Biochemist: The target is a DUF5680 domain-containing protein from Yersiniaceae: MDNHQLAQFIVAAKKATYASQDDNFSQRPLLPGSKYLTFEKPPFFYCDTYFGMSNFAGQEVVYYQDIPIWSMCYRGGVISAENTHNIYVFLRKALMSVPLFAPFRGIPFLCEGELQYLNKYVGDIENFSGEEYINQNADLVYRLTYIGGLLS

The starting nanobody, numbered sequentially along its chain, is: QVQLVESGGGSVQAGGSLRLSCAASGYTSSLKALGWFRQAPGKEREGVAALLIETGYIYYADSVKGRFTVSLDNAKNTVYLQMNSLKPEDTALYYCAAYIEVRGPGGLPDIRFYWGQGTQVTVSA

Structure prediction before any mutation:
């Protein structure tokens, strides 16, 4: 197992889970009140457990041969309730373009209409932190902070 | 106070070239991205190109890929937009834009977005 294989798996897992509009959540949440998404391509297993909707927090974990090897924690959401649907539609587009070189959140920058997505980070797959933002024109309407890396 | 000063706009025939520049000043070392937006008459403002300072990542809108090139003089905090093979549909008011990270309420990171007054680009058939 190497970092390239890990990045490939993370990209596949994020596309499979972020793209799901139906949110095929586990019938049995991992924690009370949480939502739980999974993706499997043996020997890798990915899970995402989170709470909340418009403002949310959660954690993604990757396992290799049943041992947790990578994790990312996140906290974020919309800043105002107005236009929440369109903000999340646009966010999903950015997340579906998750790049192999930085498989944490979405593409570093994307524009559509009045919306702009910006994802800034430091570090790499082994140890990283970052923020993502959506602006509508000049107004900040969504923000999320994340941190993660390899586990040992 | 953040200042964005555009220059280089003008009129050109289709197939011609223009180079826009934008000098950004009035901020600390928290500049995160510089870019270009444009607005044609009767249309919404759209992103044209952007450069992320920390990673060097460059975004181009599909409509300008291969024709426009963004570059940065980091020492002068000046972003350039080289526009080649211009088309009448490139006619627009072009705005320089800056994304600046600030500390928001409670010390949380926040991003402020600024743009300048714009410079007109007109491309005749």
């Amino acid at each position: 197992m190497d970092n390239h294989q890990l990045a490939q798996f993370i990209v596949a897992a994020k596309k499979a889970t972020y793209a799901s509009q139906d949110d095929n959540f586990s019938q049995r949440p991992l924690l009370p009140g949480s939502k739980y998404l999974t993706f499997e391509k043996p020997p890798f297993f990915y899970c995402d457990t989170y709470f909340g909707m418009s403002n949310f927090a959660g954690q993604e974990v990757v396992y290799y041969q049943d041992i947790p090897i990578w994790s990312m924690c996140y906290r974020g959401g919309v800043i105002s309730a107005e236009n929440t649907h369109n903000i999340y539609v646009f966010l999903r587009k950015a997340l579906m373009s998750v790049p192999l070189f930085a498989p944490f959140r979405g593409i570093p920058f994307l524009c559509e209409g009045e919306l702009q997505y910006l994802n800034k980070y430091v570090g790499d797959i082994e140890n990283f932190s970052g923020e993502e933002y959506i602006n509508q024109n000049a107004d900040l309407v969504y923000r999320l902070t994340y941190i993660g890396g390899l586990l040992s | 106070q953040v200042q964005l000063v555009e220059s280089g706009g003008g009129s050109v025939q289709a197939g011609g070239s223009l180079r826009l520049s934008c000098a950004a000043s009035g901020y600390t070392s928290s500049l995160k991205a510089l870019g270009w937006f444009r607005q044609a008459p009767g249309k919404e403002r759209e992103g044209v190109a952007a450069l992320l300072i920390e990673t060097g990542y460059i975004y181009y809108a599909d409509s300008v890929k291969g024709r426009f090139t963004v570059s940065l003089d980091n020492a002068k905090n000046t972003v350039y937009l080289q526009m080649n093979s211009l088309k009448p549909e490139d006619t627009a008011l072009y705005y320089c834009a800056a994304y600046i990270e600030v500390r928001g309420p409670g010390g949380l990171p926040d991003i402020r977005f600024y743009w300048g007054q714009g410079t007109q680009v007109t491309v005749s058939a």

Structural biologist: All structures and binding outcomes here are computed rather than measured.

Biochemist: Does the mutant with A50F, Y59D, P109D and D110E show enhanced predicted affinity over the starting design?

Structural biologist: No, greatly diminished, with no reliable pose. Originally, A50 and Y59 in CDR2 touch target F109, while P109 and D110 in CDR3 hold target R143 by a backbone hydrogen bond and a salt bridge. Crowding or a charge against a nonpolar surface could be responsible.

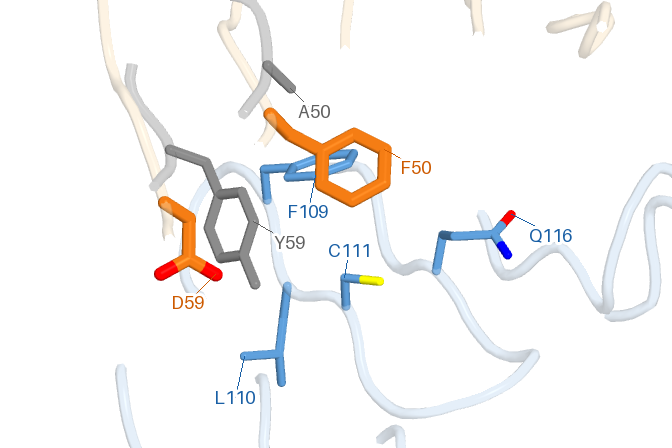
Y59D and A50F near target F109, L110 and C111, with old side chains gray, new ones orange and target residues blue. In every panel, a dashed line is a polar contact in that particular model; a bond that most other predictions lack is treated as absent in the text.

Biochemist: How would you classify K32E, E54R, G106S and F113D together?

Structural biologist: Strongly affinity-reducing in the prediction, again without a dependable pose. K32E should relieve repulsion from target K120, but F113D removes a ring lying against target N137 and A138. Positions 54 and 106 had little contact to lose. No single cause can be picked out.

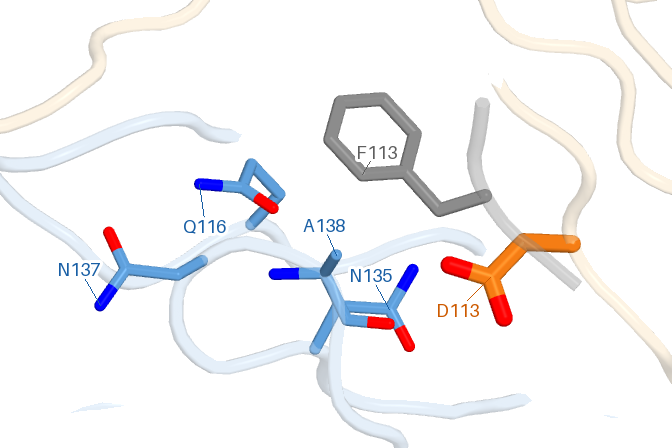
F113D beside target Q116, N135, N137 and A138.

Biochemist: I need something at least as good as the start. Do L52V, Y99I, D110Y and I111V clear that bar?

Structural biologist: No, the mutant is predicted to fall far short and cannot be placed confidently. L52, Y99 and I111 all contact target L118, so shrinking them together may hollow out the interface. D110's salt bridge is also sacrificed.

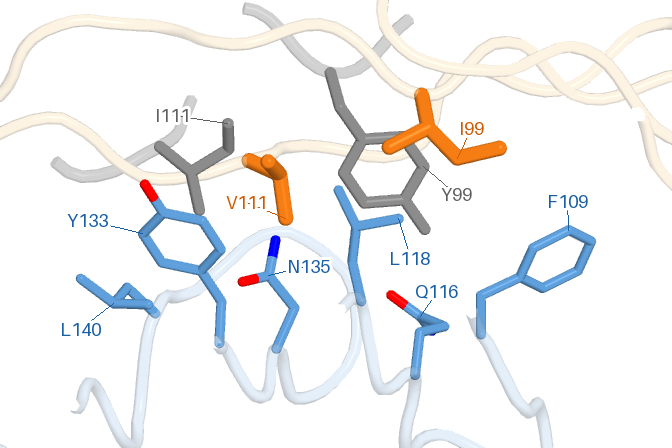
I111V and Y99I near target F109, Q116, L118 and Y133.

Biochemist: Would Y59W count as an affinity-maturing change?

Structural biologist: Yes, it matures predicted affinity. Tryptophan meets the same target residues as tyrosine, F109, L110 and C111, and its broader ring probably covers this hydrophobic stretch more fully. This mutant becomes the current lead.

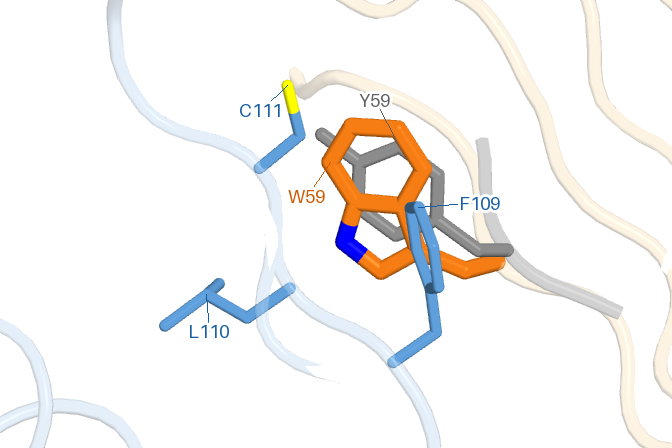
Y59W against target F109, L110 and C111.

Biochemist: Does Y57W give better affinity than the current lead?

Structural biologist: No, poorer predicted affinity. This CDR2 residue keeps target F101, I107 and P108 and also reaches F109. The contacts don't explain the loss, though the larger ring may fit awkwardly.

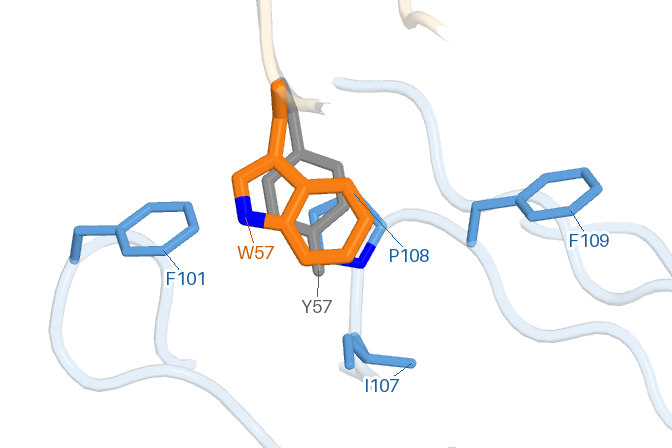
Y57W among target F101, I107, P108 and F109.

Biochemist: Do A50Y, Y57I, I111Y and F113R enhance affinity?

Structural biologist: No, it is predicted to be much diminished, and the nanobody docks differently. Y50 leaves target F109 for L110 and C111, Y111 trades target Y133 for F109, and R113 gives up target N137 and A138. I57 keeps its partners. The added bulk may be incompatible with the original pose.

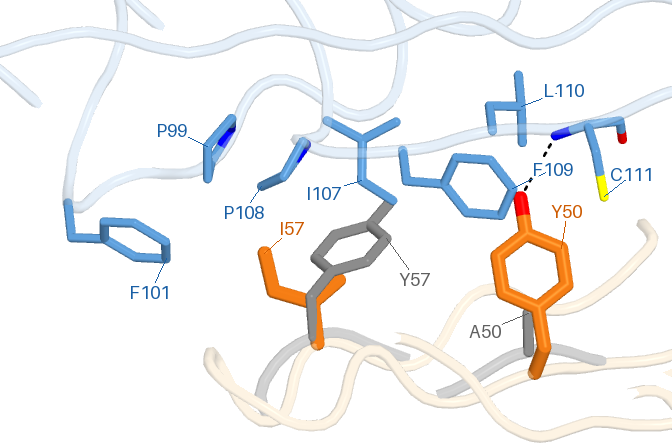
Y57I and A50Y near target F101, P108, F109 and C111, with the old binder laid onto the new pose.

Biochemist: Is Y99I with F113I affinity-enhancing, affinity-reducing or neutral?

Structural biologist: Sharply affinity-reducing, as modelled. I99 still touches target F109 but loses L118 and the hydrogen bond to Q116. I113 shifts from target N137 and A138 to Q116, and binder I111 also loses target L118. Uncovering that leucine is a plausible cause.

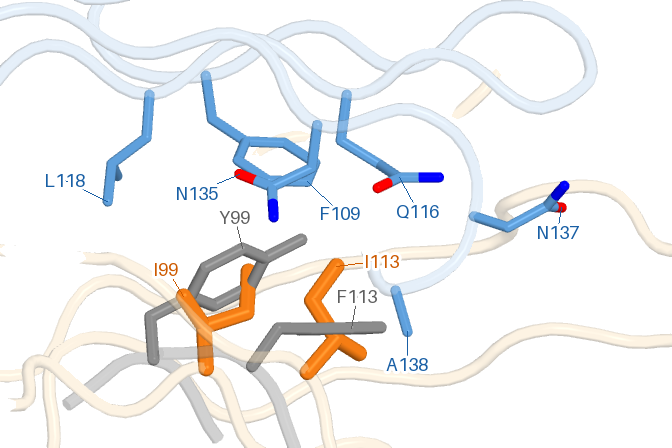
F113I and Y99I near target F109, Q116, L118 and N137.

Biochemist: Does I111T at least match the current lead?

Structural biologist: No, it falls far short in the prediction. Isoleucine spans target L118 and Y133, whereas the smaller, polar threonine keeps only Y133. Binder P109 also slips off target E131. This site seems to need hydrophobic reach.

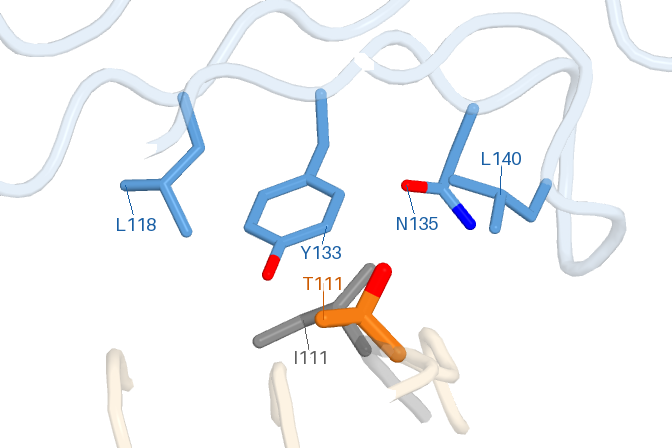
I111T beside target L118 and Y133.

Biochemist: Would L52V with F113L mature affinity?

Structural biologist: Yes, predicted affinity improves, making this the current lead. V52 keeps target P108 and L118 but releases F109, and L113 keeps only target A138. Meanwhile binder A33, T55 and E101 gain contact with target L118, Y121 and Y133, respectively. The smaller side chains may let the surfaces settle closer, though neither can be credited alone.

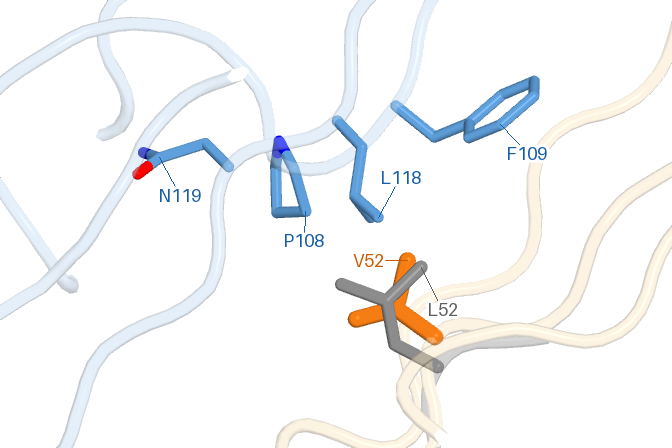
L52V near target P108, F109 and L118.

Biochemist: Do T55I, Y57F, I111L and L113T give better affinity than that?

Structural biologist: Yes, better computed affinity, and all four carry forward. I55 adds target P108 to its Y121 contact. F57 touches target F101, I107 and P108, where tyrosine in the preceding lead touched I107, P108 and F109. L111 still spans target L118 and Y133, and T113 exchanges target A138 for a hydrogen bond to N135. A more nonpolar CDR2 and that polar bond may both help.

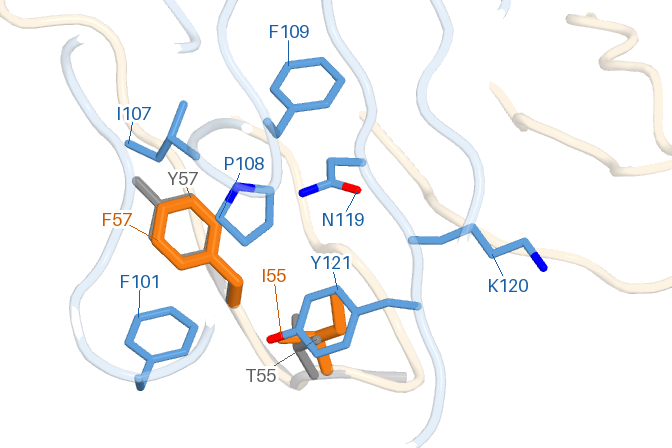
Y57F and T55I near target F101, I107, P108 and Y121.

Biochemist: Does F57D show enhanced affinity over this lead?

Structural biologist: No, diminished in the prediction. Aspartate keeps target P108 but loses F101 and I107. A short, charged side chain presumably makes a poor cover for this greasy patch.

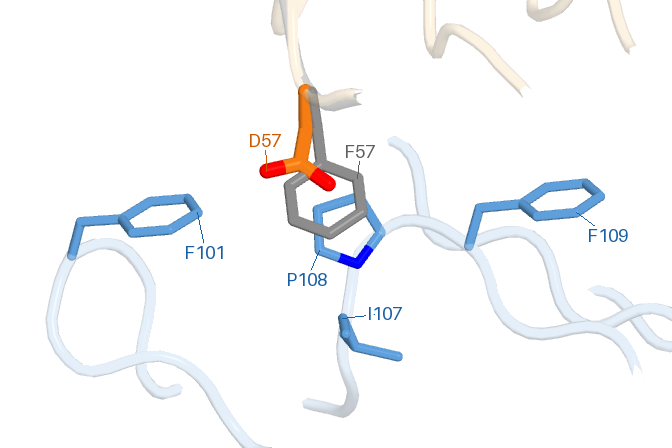
F57D beside target F101, I107 and P108.

Biochemist: How do you classify I55H with L111R?

Structural biologist: Predicted to be heavily affinity-reducing. H55 gains a hydrogen bond to the backbone of target Y121 but loses P108. R111 leaves target L118 and brings positive charge near K120, while binder Y99 loses L118 and its hydrogen bond to target Q116. Repulsion and lost packing likely outweigh the new bonds.

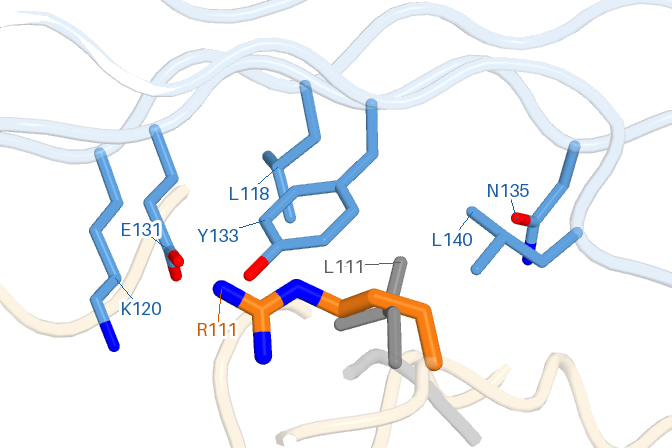
L111R near target L118, K120 and Y133.

Biochemist: Do Y99T, L108R, D110E and L111I clear the bar set by the current lead?

Structural biologist: No, they are predicted to miss it widely. T99 loses target F109 and Q116 and only grazes L118, while R108 sits near the like-charged target R143. Position 110, already peripheral, has no stable contact. I111 keeps only target Y133, but isoleucine reached L118 in earlier leads, so the accompanying changes may be responsible.

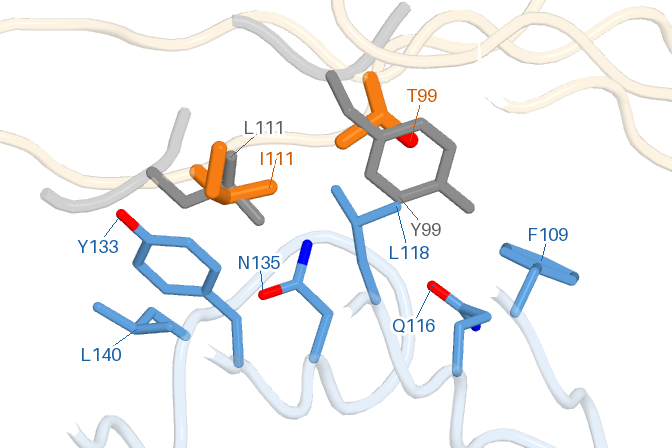
L111I and Y99T near target F109, Q116, L118 and Y133.

Biochemist: Would L111V be affinity-maturing?

Structural biologist: No, it erodes predicted affinity. Valine keeps target Y133 and gains a backbone hydrogen bond to N135, but loses L118. Binder E101 also loses its salt bridge to target K120 and its hydrogen bond to Y133. Like threonine, valine looks too short, so being nonpolar is apparently not enough.

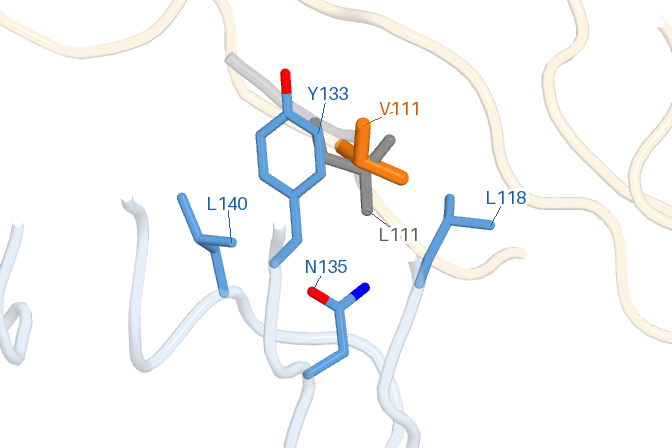
L111V beside target L118, Y133 and N135.

Biochemist: Do A33V, Y99Q, P109V and L111Y give better affinity?

Structural biologist: No, poorer, as computed. V33 in CDR1 adds target F109, and Y111 adds target N135 and L140. However, Q99 keeps the hydrogen bond to target Q116 without covering F109 or L118, and V109 trades target E131 and R143 for Y133. The gains seemingly cannot replace the ring at 99 and the proline's contacts.

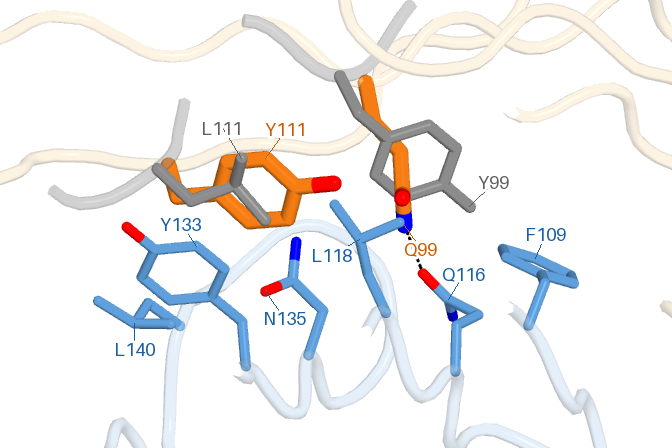
L111Y and Y99Q near target F109, Q116, L118 and Y133.

Biochemist: Do A33S, W59Y, Y99S and D110E show enhanced affinity?

Structural biologist: No, predicted affinity is greatly diminished, and no trustworthy pose emerges. The serines replace side chains touching target L118, W59Y reverses an earlier gain, and position 110 had only glancing contacts. Thinner hydrophobic coverage is the likely explanation.

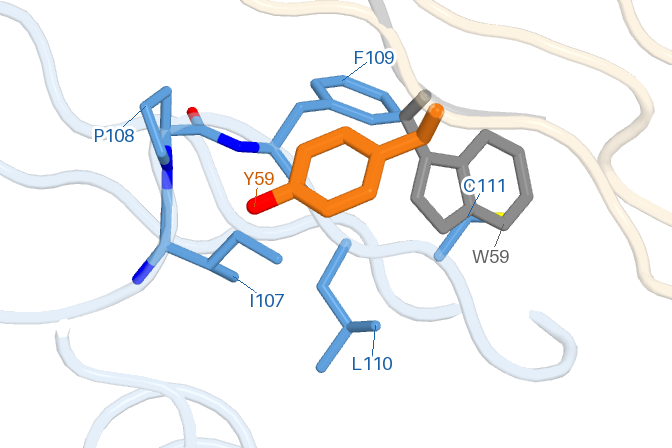
W59Y near target F109, L110 and C111, with the mutant laid onto the earlier design's pose.

Biochemist: Which design is best overall?

Structural biologist: The one carrying L52V, T55I, Y57F, Y59W, I111L and F113T. It is predicted to bind far better than the start, with a confidently modelled interface: QVQLVESGGGSVQAGGSLRLSCAASGYTSSLKALGWFRQAPGKEREGVAALVIEIGFIWYADSVKGRFTVSLDNAKNTVYLQMNSLKPEDTALYYCAAYIEVRGPGGLPDLRTYWGQGTQVTVSA

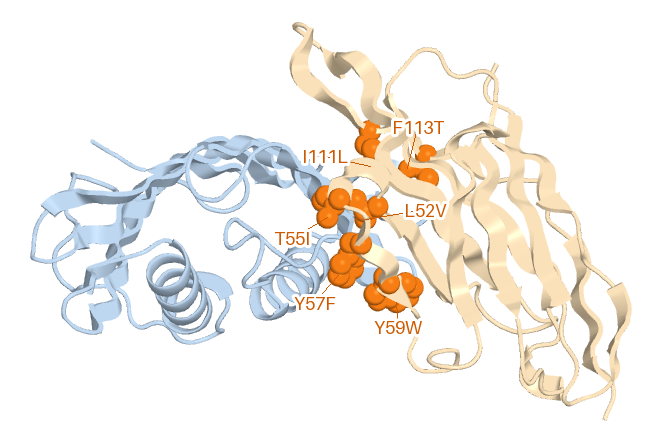
The final complex, target pale blue and binder pale orange, with side chains that differ from the start as orange spheres.

Biochemist: What does this target want from a binder?

Structural biologist: The predictions favor well-fitted hydrophobic coverage of target F101, I107 to C111, L118 and Y133. In CDR2, that means tryptophan at 59, a single aromatic ring at 57, and compact nonpolar residues at 50, 52 and 55. In CDR3, they favor leucine or isoleucine at 111 and tyrosine at 99, which covers target F109 and L118 while bonding to Q116. Binder E101, P109 and T113 add polar links to target K120, R143 and N135, respectively. Only positions 57, 59 and 111 are changed in isolation, so the other preferences are less certain.

The predictions argue against shortening 99 or 111, putting tryptophan or aspartate at 57, adding bulk at 50, and introducing positive charge near target K120 or R143.